The target is a Rieske (2Fe-2S) protein from Burkholderiales.

Target sequence: MDPQNTATLTPGCISRAWADLLGAHELAEHGRGFARSDGHEIALFCIEHTMHAIADSCPHAGASLAGGALQGTSIRCPAHGLRFDLATGHIHGAGGGLAVRTYPVRVLDGRIQVDLSDHRTPDSIR

Starting binder sequence: GILRFEGELRYEDPEGYEITIYRVDYDPKTGIAEVFYEEFDPKTQIGIVKTIKMPLKEFKRKLRRILRENPDAEIELPEVFEAILRLN

Modelled complex:
Amino acid sequence: MDPQNTATLTPGCISRAWADLLGAHELAEHGRGFARSDGHEIALFCIEHTMHAIADSCPHAGASLAGGALQGTSIRCPAHGLRFDLATGHIHGAGGGLAVRTYPVRVLDGRIQVDLSDHRTPDSIR
Amino acid sequence: GILRFEGELRYEDPEGYEITIYRVDYDPKTGIAEVFYEEFDPKTQIGIVKTIKMPLKEFKRKLRRILRENPDAEIELPEVFEAILRLN
Repeated sequence: MDPQNTATLTPGCISRAWADLLGAHELAEHGRGFARSDGHEIALFCIEHTMHAIADSCPHAGASLAGGALQGTSIRCPAHGLRFDLATGHIHGAGGGLAVRTYPVRVLDGRIQVDLSDHRTPDSIR
Repeated sequence: GILRFEGELRYEDPEGYEITIYRVDYDPKTGIAEVFYEEFDPKTQIGIVKTIKMPLKEFKRKLRRILRENPDAEIELPEVFEAILRLN
């Protein structure tokens, strides 16, 4: 069996790609972290008990966002100071439509999980 | 005011965590260094971003020990860490 070509899903079942990352207490204690899971590089933030997960690579120049400056619910990229809203991934100000991918987050049994699935939006071309 | 030192010192601790010190903020008025670092666990692929405050003399002693015990440490901008070691 070739793992690269094997579907991990049972035939006829739709499953979500929830990745189990770390304990919710650990992230809450330190406020931020990062993870590499299934080819994704994810920055994690806990702000006033709200968990956020975004792509760690700044879309402008690739700098790590996990180490950036938090300003409310926005993260400032350390390379060029671009600010992204953690809830939406959208850039603040005149960023030319730059955005960072956000990941759905849940806490299950004290563990932080993020949804790595590629969900289509209503306005996507089919 | 605050003296900011930005460089990278990466080494593996005895438990196998990858440690990266990437910034030190030093306040000469208090003698306190604020050390910014990451702990990354290669088994789980999870990292945590941390800070810790300590007296500068304590940090210099720890930094000398780290460099002595990790001759293969990866260092970006080594002059930054040498400058910290020369502080009084």

All structures and effects on binding described here are predicted by computation, and none has been measured.

What does G47→V do to the starting binder, the first parent?

Result: The variant is expected to be a much weaker binder. In the parent, G47 lies in the binder's fifth strand and makes a backbone hydrogen bond with the backbone of target F34. With valine, no reliable bound arrangement emerges. The strands may pair too closely here to admit a branched side chain.

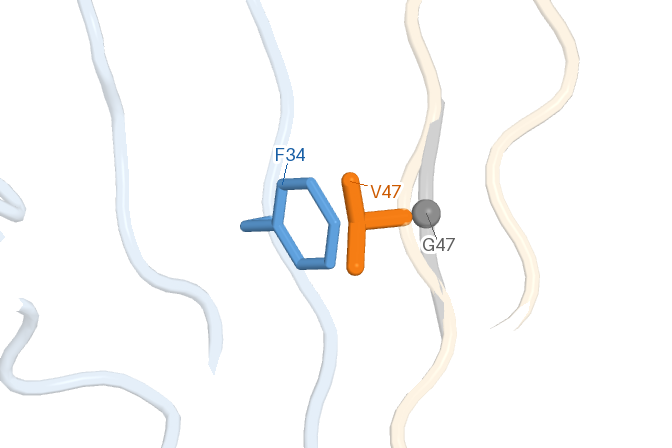
G47→V is laid onto the parent's pose beside target F34, with the old residue in gray, the new one in orange and the target in blue. Throughout, dashed lines are the polar contacts of just the one model drawn; the text counts only contacts that most of the models share.

How does G47→P fare at the same position?

Result: The modelled interaction gets far weaker. The binder cannot be placed on the target with confidence. Proline adds bulk, restricts the backbone and lacks an amide hydrogen, any of which could disrupt the pairing that glycine makes with target F34.

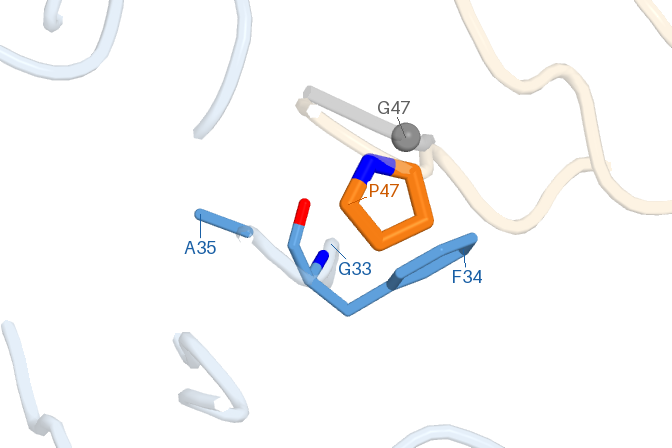
G47→P is overlaid on the parent's pose near target G33, F34 and A35.

What happens with Q45→E, earlier in the same strand?

Result: This step is expected to give a weaker binder. Binder Q45 rests against target R36, and their backbones share a hydrogen bond. Glutamate might seem a natural partner for arginine, but the variant's placement is uncertain, and the contacts do not explain the loss.

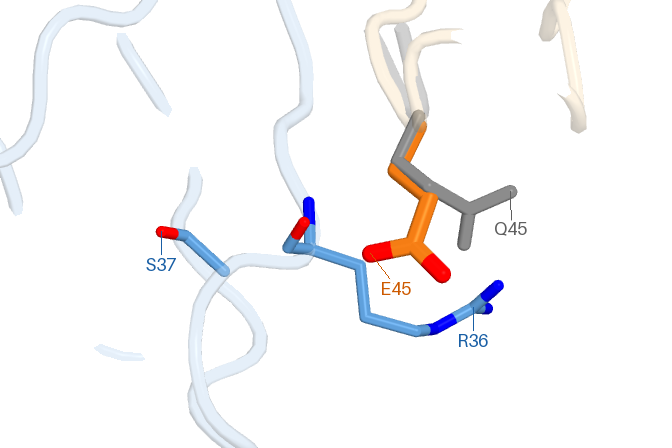
Q45→E is shown with target R36 and S37.

What is the effect of G47→I?

Result: A much weaker binder is expected. The parent's backbone link to target F34 gives way to an ill-defined complex. Like valine, isoleucine branches close to the backbone, and all three replacements suggest that there is little room for more than glycine.

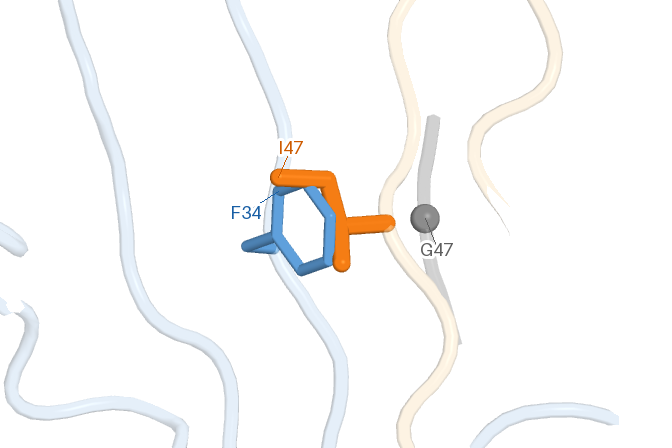
G47→I is superimposed on the parent's pose next to target F34.

How does Q45→Y compare with the parent?

Result: The modelled interaction gets weaker. Glutamine lies along target R36, whereas the tyrosine variant has no dependable position on the target. Since neither an acid nor an aromatic ring matches it, a neutral, flexible, polar side chain may suit this spot best. Q45 stays.

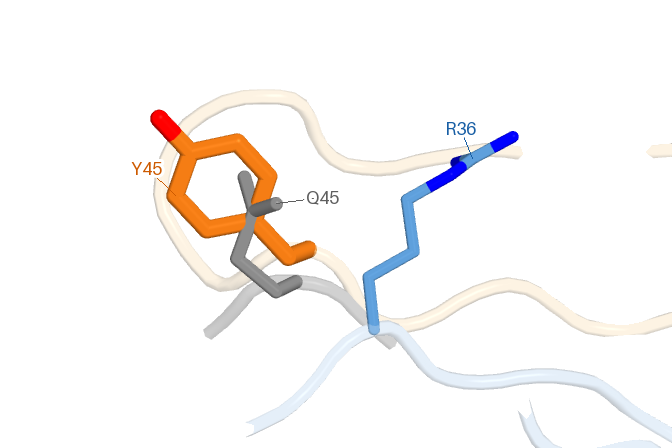
Q45→Y appears beside target R36.

What does E38→Q do in the binder's fourth strand?

Result: The modelled interaction is about unchanged. Binder E38 leans on the ring of target F34, while glutamine only grazes it. The two side chains are similar in shape, so the negative charge seems to matter little. The edit is not carried forward.

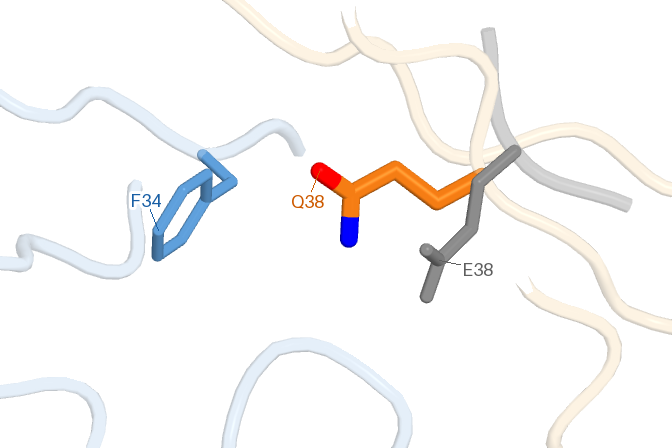
E38→Q is shown next to target F34.

And what about E38→I?

Result: The variant is expected to be a weaker binder. Glutamate's contact with target F34 has no clear counterpart, because the new complex is too uncertain to read. A nonpolar residue should suit an aromatic neighbor, so the trouble may be isoleucine's shorter, branched shape.

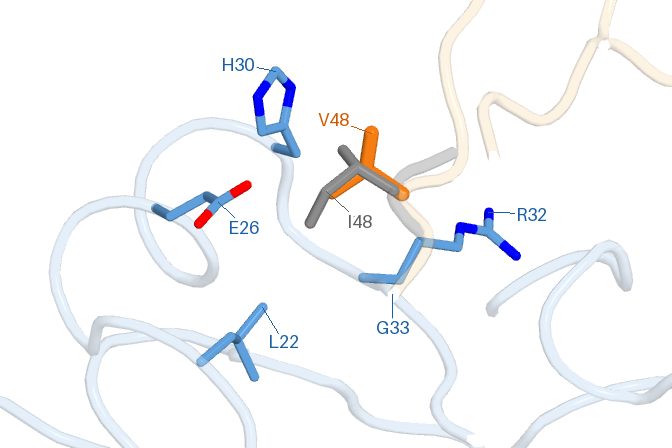
E38→I is drawn with target F34, S64, A66 and G67.

What follows from I48→V in the fifth strand?

Result: With this edit the modelled interaction gets weaker. Binder I48 sits against E26 and H30, in a helical part of the target. Valine is one carbon smaller and yields no convincing bound arrangement, perhaps because it cannot fill the space beside those two residues.

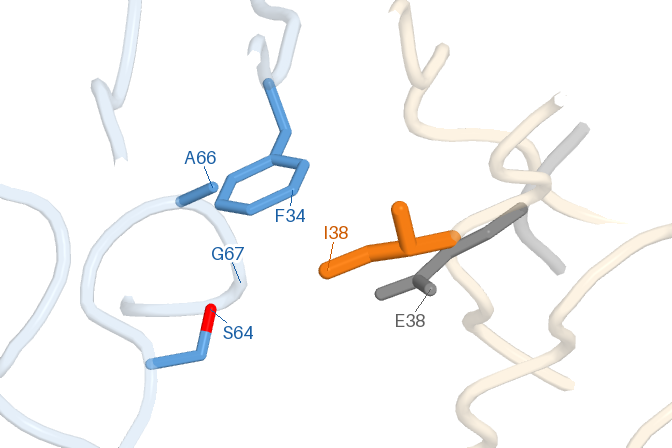
I48→V is seen among target L22, E26, H30, R32 and G33.

How does the binder respond to K50→Y, further along that strand?

Result: It is expected to be a far weaker binder. The parent's K50 lies against target H30, but with tyrosine it is unclear how the chains meet. A rigid ring may fit poorly where a flexible chain lay, or the lost positive charge may matter. This step cannot separate the two.

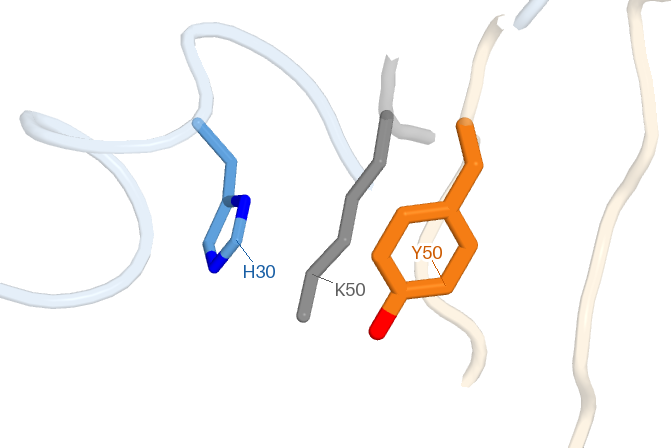
K50→Y is shown beside target H30.

What comes of F36→L in the binder's fourth strand?

Result: The modelled interaction gets much stronger, and this variant becomes the parent. Binder F36 has no consistent contact with the target, whereas leucine settles against target G67. A glycine leaves its stretch of loop backbone exposed, and the smaller, more adaptable leucine probably fits that surface better than a rigid ring does. Binder R23 also comes near target R32, though two positive charges side by side are unlikely to be the source of the gain.

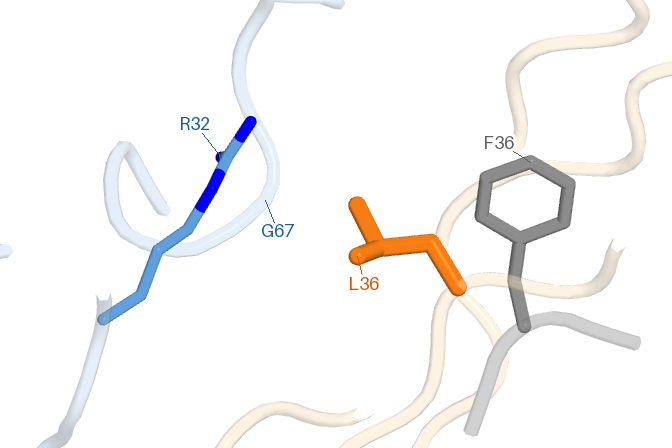
Binder edit F36→L is drawn with target R32 and G67.

What does E38→M do on this new parent?

Result: The design is expected to be a stronger binder, and it takes over as the parent, carrying both L36 and M38. Glutamate and methionine each contact target F34, so the partner stays the same while the chemistry changes. Methionine is nonpolar, unbranched and flexible, and its sulfur tends to interact well with aromatic rings. It may therefore follow the surface of F34 in a way that isoleucine, tried on the earlier parent, cannot.

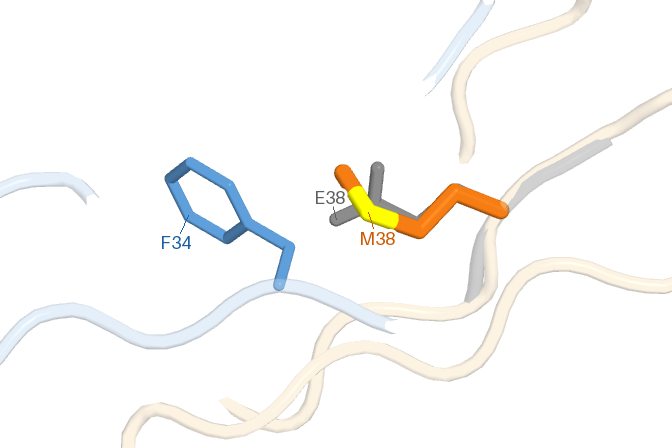
E38→M appears next to target F34.

What happens with Y22→N in the binder's third strand?

Result: The modelled interaction becomes much weaker. Binder Y22 covers target G67, while the smaller asparagine keeps no lasting contact with the target. Binder V49 regains a contact with target A66 that it has in the starting design, but this evidently does not compensate. A broad ring seems well suited to lying over the glycine, and Y22 stays.

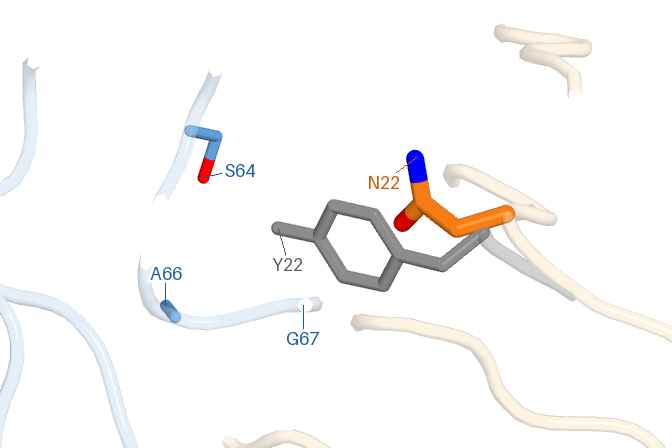
Y22→N is shown with target S64, A66 and G67.

How does L36→F fare now that the binder has M38?

Result: This variant is expected to be a much weaker binder. In the parent, L36 touches both R32 and G67 of the target. Phenylalanine holds neither contact, and binder R23 is no longer close to target R32. Leucine is thus favored with either glutamate or methionine at binder position 38, and it is retained.

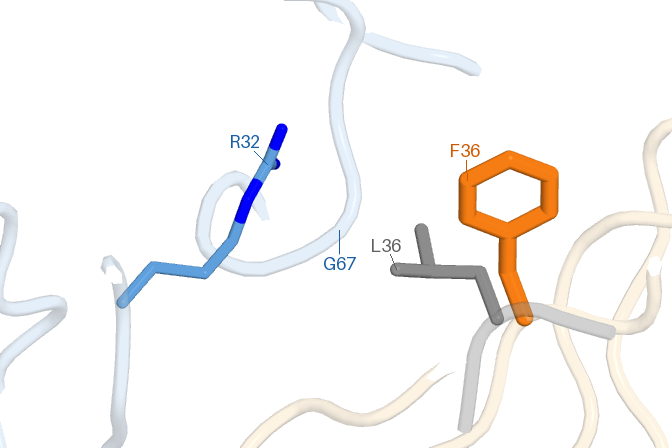
Binder edit L36→F is seen beside target R32 and G67.

What is the effect of M38→F?

Result: Here the modelled interaction gets far weaker. Methionine nestles against target F34, but the phenylalanine variant finds no trustworthy fit. Two aromatic rings can pack well only if space and angle allow. Together with the isoleucine step, this suggests that being nonpolar is not enough and that the side chain should also be slim and flexible.

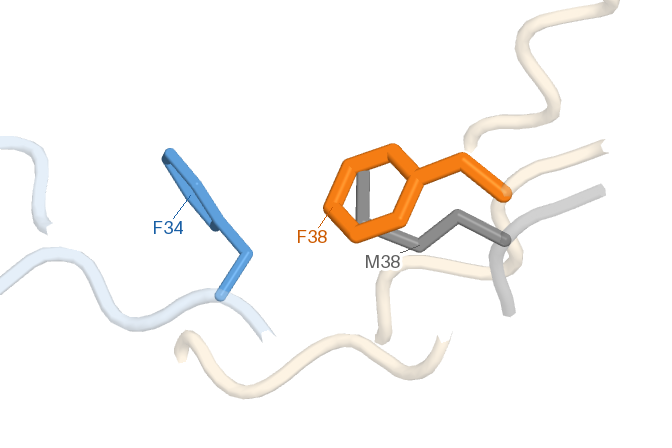
M38→F is drawn beside target F34.

What does I46→W do in the fifth strand?

Result: The variant is expected to bind about as well as the parent, which keeps I46. Isoleucine contacts target L21, L22 and A35. Tryptophan keeps L22 and A35 but exchanges L21 for E26. The site appears to have room for a larger hydrophobic group, with no evident benefit from it.

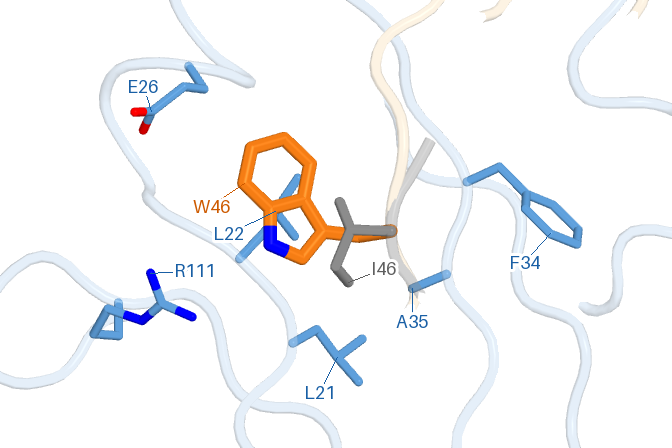
I46→W is shown among target L21, L22, E26, F34, A35 and R111.

How does R4→M, in the binder's first strand, compare?

Result: The modelled interaction stays much the same, and the edit is not kept. Binder R4 only brushes target A69, and methionine makes no persistent contact. The position probably lies too near the edge of the interface to contribute much.

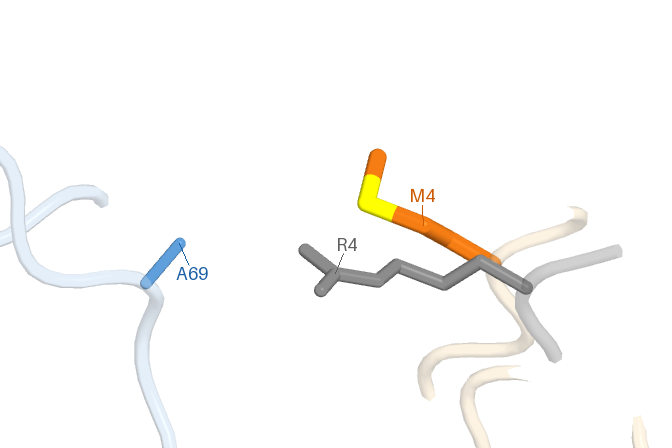
R4→M appears with target A69.

Which design ranks highest overall?

It is the one carrying F36→L + E38→M. It is expected to be a much stronger binder than the starting design, and its interface is predicted with confidence.

Final binder sequence: GILRFEGELRYEDPEGYEITIYRVDYDPKTGIAEVLYMEFDPKTQIGIVKTIKMPLKEFKRKLRRILRENPDAEIELPEVFEAILRLN

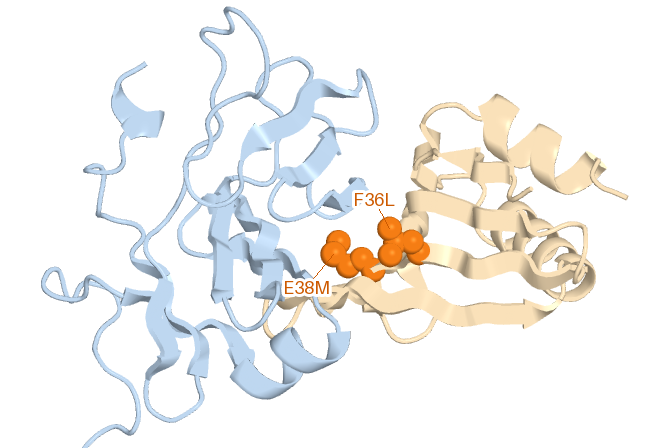
The whole final complex is shown with the target in pale blue, the binder in pale orange and the side chains from F36→L + E38→M as orange spheres.

What does this target want from a binder?

The predictions favor a strand that pairs with the target's own, with the backbones of binder Q45, G47 and V49 hydrogen-bonded to those of target R36, F34 and R32, respectively. Along this binder strand they prefer glycine at 47, glutamine at 45, isoleucine at 48 against target E26 and H30, and lysine at 50 against target H30. Binder position 46 accepts either isoleucine or tryptophan.

Beside that strand, they favor hydrophobic side chains of a particular shape. Binder Y22 and L36 cover target G67, and a flexible methionine at binder position 38 lies against target F34. Binder F40 also contacts target F34 and R36, although no step tests its importance.

The binder edits predicted to cost most are valine, isoleucine or proline at 47, phenylalanine at 36 or 38, tyrosine at 50 and asparagine at 22. Glutamate or tyrosine at 45, isoleucine at 38 and valine at 48 bring smaller but clear predicted losses, and are also best avoided.